# Editing a minibinder for a response regulator

The target is a response regulator from Alphaproteobacteria, or possibly one domain of it: MARVLVVEDEFVIALNASMLLEDEGMLVDTAYDGAEALEMIVSNPPSLIVTDYMMPVMDGLELITALRRQGWRGPIILATAISEDRLPSNYKGGHDAYISKPYMAGDFVSLVKELLARAGQ

The starting binder has 71 residues: NKSRKKRRIKRIKEALRKLHKKYGKDAKLTLVEDDDDDDDEKVPAVVVDGDNVKEVSFLIQILISLLRRLL

The site is mostly helical. The target offers hydrophobic Phe11, Val12, Ile13, Leu15 and Met19 alongside polar Asn16, with acidic Glu10 at one end, Glu22 and Asp23 at the other, and Pro102 on a nearby loop. The binder meets it with two helices.

None of these binders has been made or assayed, so all structures and binding effects are predictions. Each step edits the reference, the best design so far, and is compared with it.

## 1. Arg8, Tyr23 and Arg69

Q: What happens with alanine in place of the binder's Arg8, and histidine in place of both Tyr23 and Arg69?

A: The variant ranks worse and has no reliable pose. In the reference, Arg8 forms a salt bridge with target Asp23, Tyr23 hydrogen-bonds to target Glu10, and Arg69 only grazes the site. Alanine cannot keep that bridge, which may contribute.

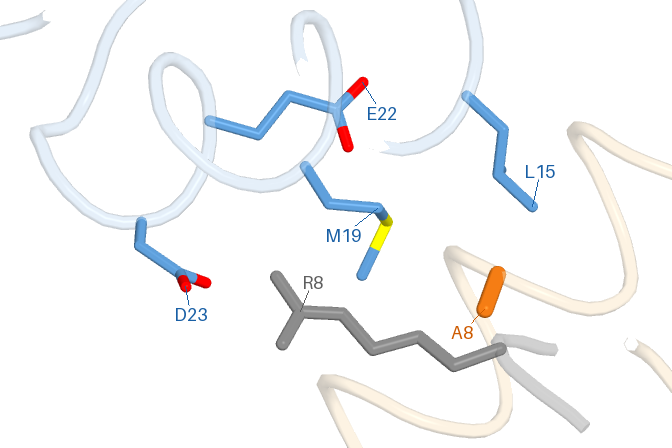
Alanine in place of Arg8 near target Met19, Glu22 and Asp23, with the old side chain gray, the new orange and target residues blue. The close-ups each come from a single predicted structure, whose polar contacts are dashed; a bond that most other predictions lack is treated as absent in the text.

## 2. Ile12 and Leu63

Q: How does the binder fare with threonine in place of Ile12 and tyrosine in place of Leu63?

A: Predicted affinity is lower. Ile12 originally brushes target Leu15, and Leu63 rests on target Val12. Added polarity or bulk may suit this hydrophobic patch poorly, though the variant's placement is uncertain.

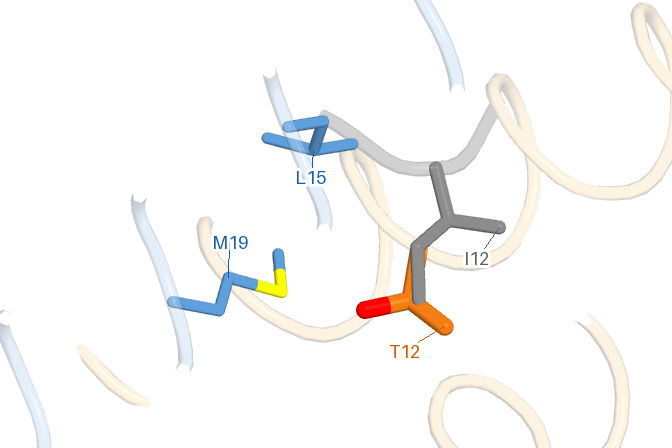
Threonine in place of Ile12, near target Leu15 and Met19.

## 3. Phe58 and Leu66

Q: What about tyrosine in place of Phe58 and methionine in place of Leu66, on the binder's second helix?

A: Predicted binding is improved, and this becomes the reference. Tyr58 keeps the contact with target Pro102, while Met66 inherits target Leu15, Asn16 and Met19. Flexible methionine may fit more comfortably, but the unchanged partners do not reveal which edit helps.

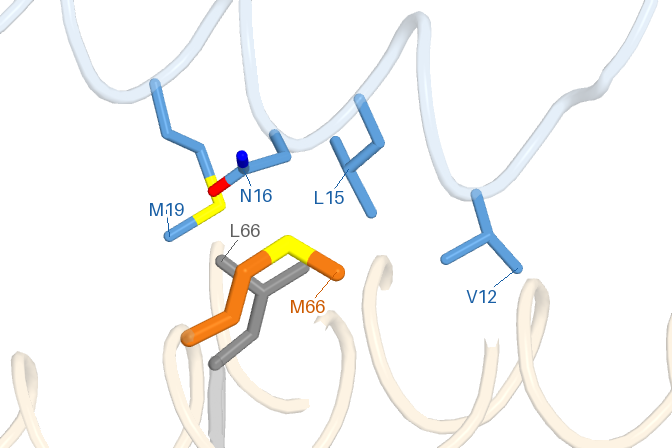
Methionine in place of Leu66, near target Leu15, Asn16 and Met19.

## 4. Lys18 and Asp49

Q: What follows from glutamine in place of the binder's Lys18 and lysine in place of Asp49?

A: Predicted binding is essentially unchanged, so the reference stays. Gln18 lies against target Phe11 as lysine does, suggesting that this contact needs no charge. Loop position 49 makes no lasting contact either way.

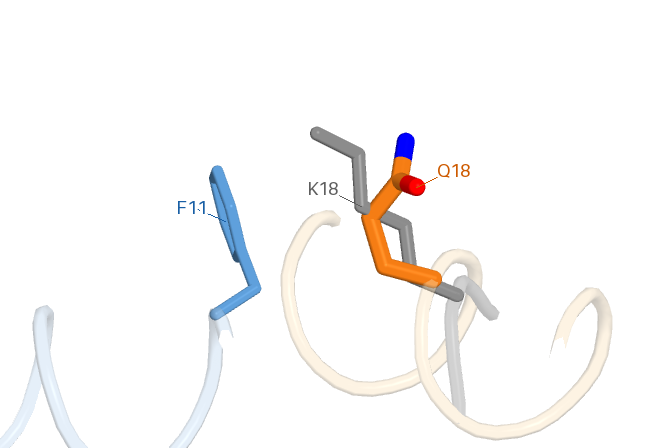
Glutamine in place of Lys18, near target Phe11.

## 5. Leu59 and Leu63

Q: How does the second helix take isoleucine in place of Leu59 and threonine in place of Leu63?

A: The pair is predicted to be damaging, and the binder cannot be placed with confidence. Both leucines touch target Val12, and Leu59 also reaches target Glu10 and Ile13. The replacements branch close to the backbone, which may disturb the helix or its packing.

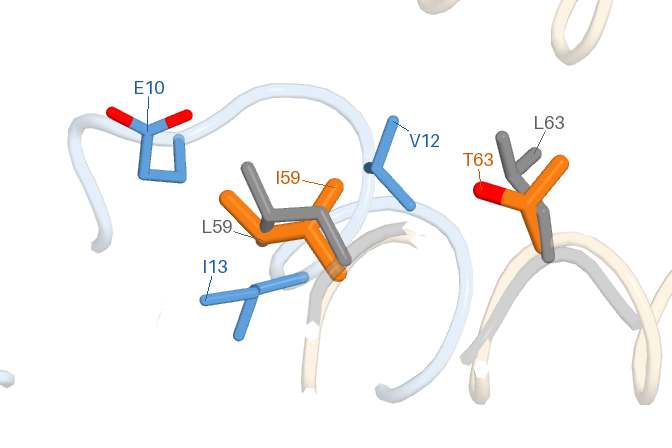
Isoleucine in place of Leu59 and threonine in place of Leu63, near target Glu10, Val12 and Ile13.

## 6. Arg11 and Leu71

Q: What if the binder has leucine in place of Arg11 and lysine in place of Leu71?

A: It ranks better, and both edits carry forward. Position 11, on the first helix, gives up its salt bridge to target Glu22 but stays against target Leu15, a plausible hydrophobic match for leucine. The binder's Arg7 picks up the bridge. Terminal position 71 has no stable target partner before or after.

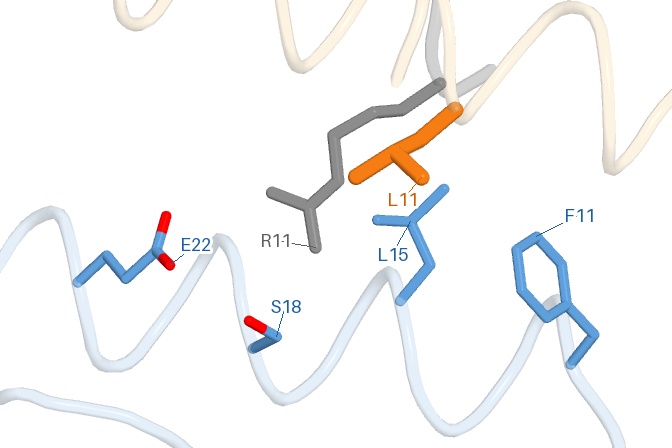
Leucine in place of Arg11, near target Phe11, Leu15 and Glu22.

## 7. Leu63 and Met66

Q: What comes of lysine in place of the binder's Leu63 and glutamate in place of Met66?

A: Predicted affinity is far lower, with no dependable pose. In the reference, Leu63 lightly touches target Val12, and Met66 covers target Leu15, Asn16 and Met19. Burying charges against this largely hydrophobic surface is probably costly.

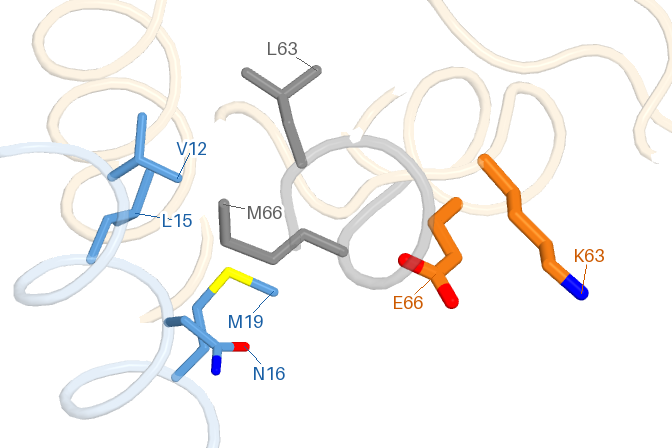
Lysine in place of Leu63 and glutamate in place of Met66, overlaid on the earlier pose near target Val12, Leu15, Asn16 and Met19.

## 8. Ile62 and Met66

Q: And valine in place of Ile62 with phenylalanine in place of Met66, on the same binder helix?

A: This ranks far worse. Ile62 normally sits against target Val12 and Asn16. Valine may reach them less well, and a rigid ring may not fit where methionine does, but the new contacts cannot be established.

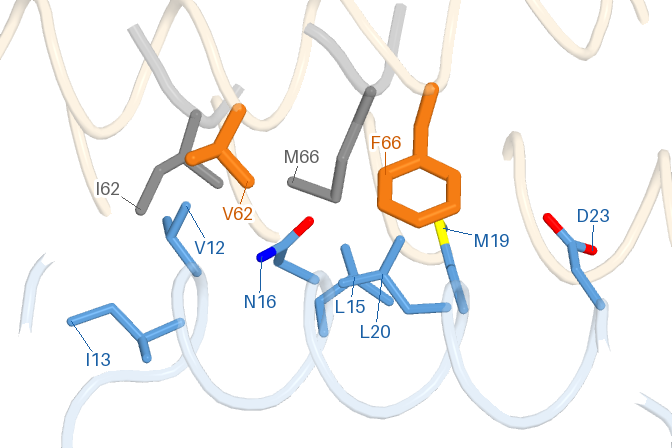
Valine in place of Ile62 and phenylalanine in place of Met66, near target Val12, Leu15, Asn16 and Met19.

## 9. Glu14 and Ala15

Q: How does the first helix respond to methionine in place of Glu14 and threonine in place of Ala15?

A: Predicted binding is sharply reduced, and no convincing pose emerges. Both original residues lie against target Phe11. One possibility is that threonine crowds a space that suits little alanine.

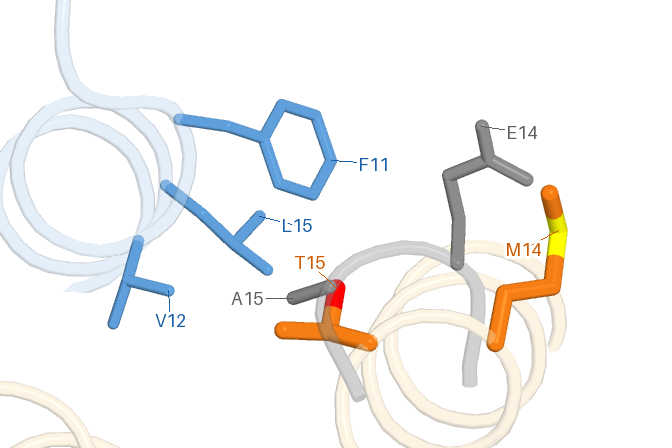
Methionine in place of Glu14 and threonine in place of Ala15, near target Phe11, Val12 and Leu15.

## 10. Glu14, Val47 and Ile60

Q: What do lysine in place of Glu14, asparagine in place of Val47 and valine in place of Ile60 do to the binder?

A: Predicted affinity is higher, so all three enter the reference. Lys14 keeps the contact with target Phe11, while loop position 47 and helical position 60 have no steady target partners. Positive charge may suit this acidic site, though the contacts do not explain the gain.

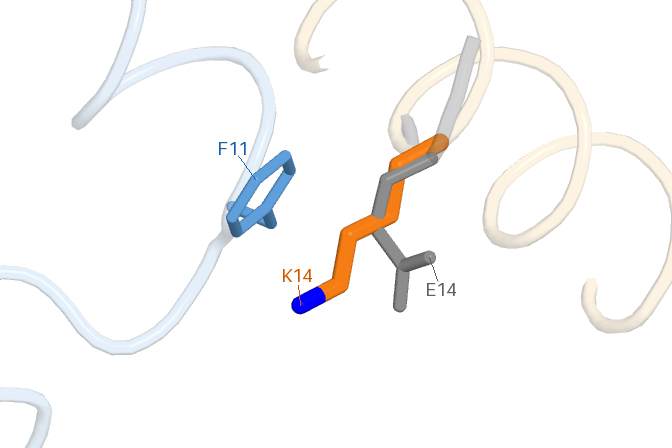
Lysine in place of Glu14, near target Phe11.

## 11. Arg4 and Ile62

Q: What is the effect of glutamine in place of the binder's Arg4 and histidine in place of Ile62?

A: The design ranks worse. His62 trades target Val12 for Ile13 and hydrogen-bonds to target Asn16, as binder Ser65 now does too. Gln4 skims target Glu22 but no longer Asp23, and binder Arg8 loses a hydrogen bond to the target's Met19 backbone. The new bonds apparently do not repay the losses.

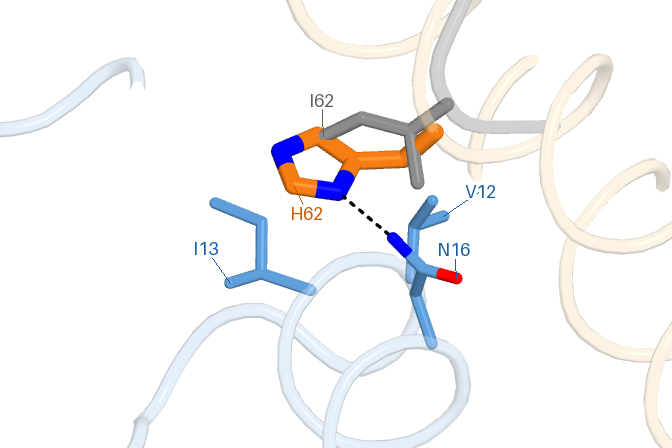
Histidine in place of Ile62, near target Val12, Ile13 and Asn16.

## 12. Leu59 and Met66

Q: How about tyrosine in place of the binder's Leu59 and glutamine in place of Met66?

A: Predicted binding is reduced. Tyr59 loses target Glu10, and Gln66 hydrogen-bonds to target Asn16 but loses Leu15. Binder Ile62 also lets go of target Val12, and binder Arg69 of target Asn16 and Leu20. Looser packing along the helix is a likely cause.

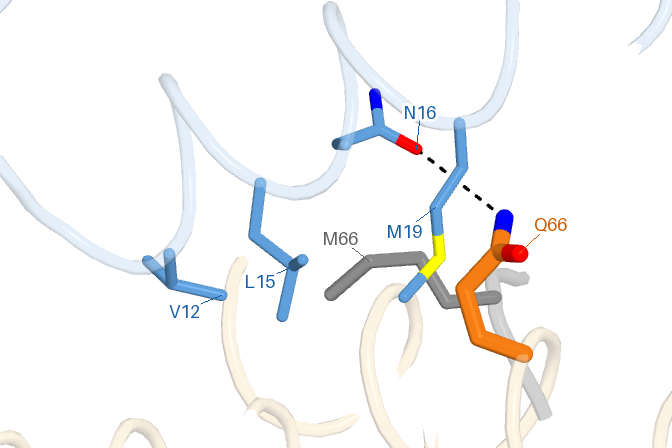
Glutamine in place of Met66, near target Leu15, Asn16 and Met19.

## 13. Arg8 and Ser65

Q: Where does the binder rank with lysine in place of Arg8 and isoleucine in place of Ser65?

A: It ranks worse. Lys8 still touches target Met19 and pairs with Asp23, but lacks arginine's bridge to Glu22 and hydrogen bond to the Met19 backbone. Arginine's broad tip can serve several partners, which may matter here. Position 65 makes no consistent contact in either design.

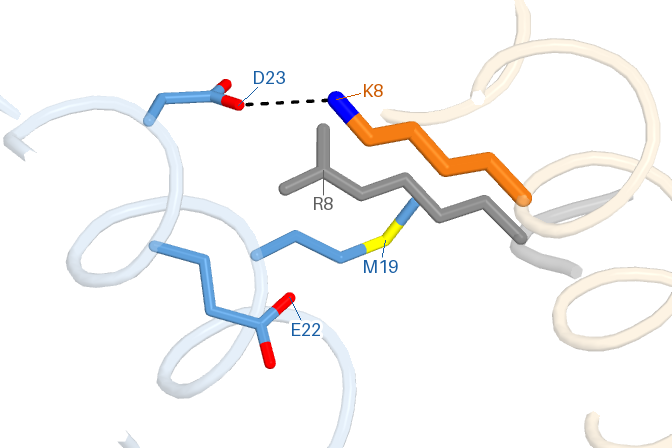
Lysine in place of Arg8, near target Met19, Glu22 and Asp23.

## 14. Val43 and Glu55

Q: What changes with lysine in place of Val43, in a binder loop, and isoleucine in place of Glu55, on the second helix?

A: The pair is predicted to be advantageous and is kept. Neither position steadily touches the target before or after, so contacts offer no explanation. A more positive binder might complement the acidic site from a distance.

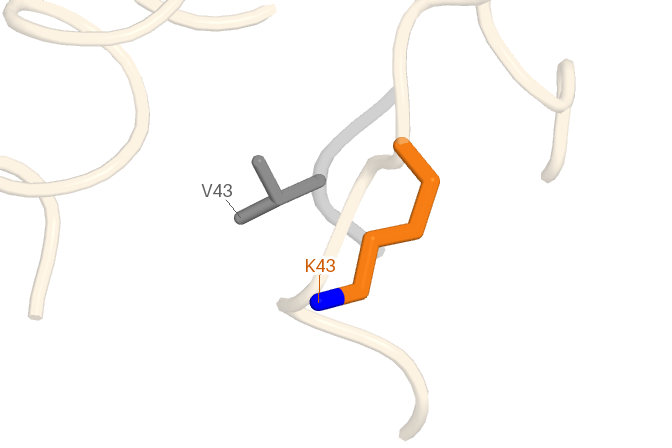
Lysine in place of Val43, with the old binder overlaid on the new pose and no target residue close enough to draw.

## 15. Arg8 and Tyr58

Q: What results from threonine in place of the binder's Arg8 and leucine in place of Tyr58?

A: Predicted affinity is much lower, and the pose is uncertain. Threonine cannot reproduce the salt bridges to target Glu22 and Asp23, and leucine removes the ring resting on target Ile13 and Pro102. Either loss could be responsible.

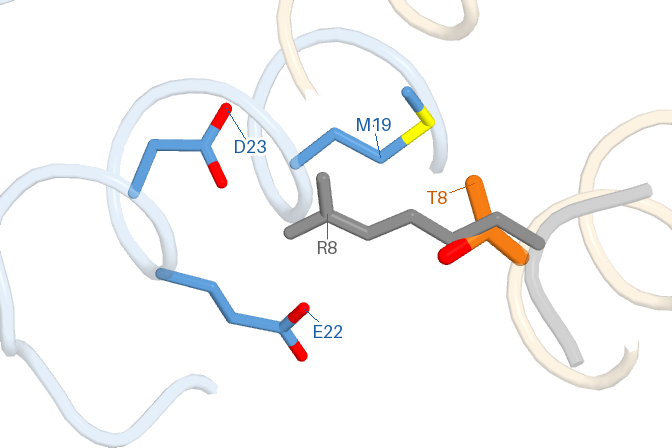
Threonine in place of Arg8, overlaid on the earlier pose near target Met19, Glu22 and Asp23.

## 16. Leu29 and Ile62

Q: How does the binder do with serine in place of Leu29 and leucine in place of Ile62?

A: It ranks better and becomes the reference. Leu62 retains target Val12 and Asn16 and adds Ile13, while loop position 29 still has no regular target contact. Broader packing is a plausible reason, although the two edits are not tried separately.

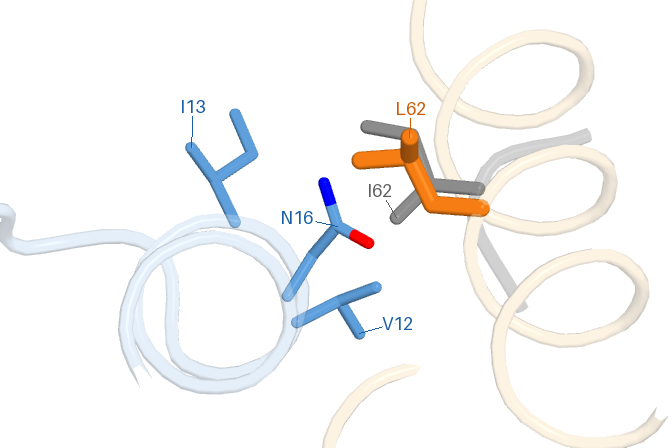
Leucine in place of Ile62, near target Val12, Ile13 and Asn16.

## What this target wants

The best design comes from step 16. It ranks far better than the start and has a confidently predicted interface.

Its sequence is: NKSRKKRRIKLIKKALRKLHKKYGKDAKSTLVEDDDDDDDEKKPAVNVDGDNVKIVSYLVQLLISMLRRLK

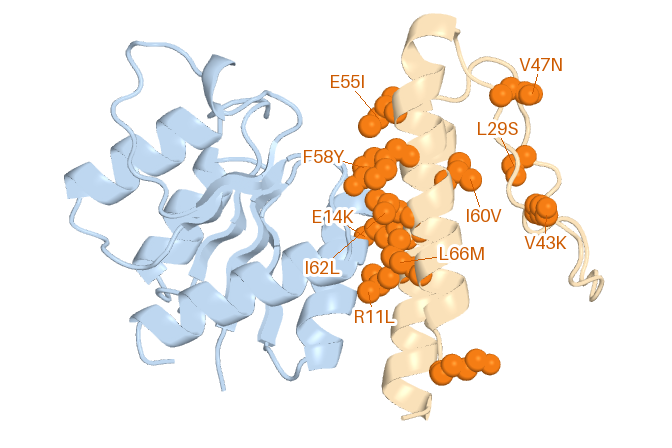
The final complex, with the target pale blue, the binder pale orange and side chains that differ from the start as orange spheres.

Every step combines edits, so preferences at single positions are inferences. On the binder's second helix, the predictions favor leucines at 59, 62 and 63 over the target's Val12 and Ile13 patch. They also favor methionine at 66 across target Leu15, Asn16 and Met19, and an aromatic ring at 58 against target Pro102.

On the first helix, they favor arginine at 8 for target Glu22 and Asp23, supported by binder Arg4 and Arg7, and leucine at 11 against target Leu15. Small Ala15 and long side chains at 14 and 18 meet target Phe11, while binder Lys22 and Tyr23 hold target Glu10.

The predictions argue against replacing binder Arg8, putting charged or polar residues at 62, 63 or 66, or adding rings at 59, 63 or 66. Designs that keep the hydrophobic packing rank better than those that trade it for a hydrogen bond to target Asn16.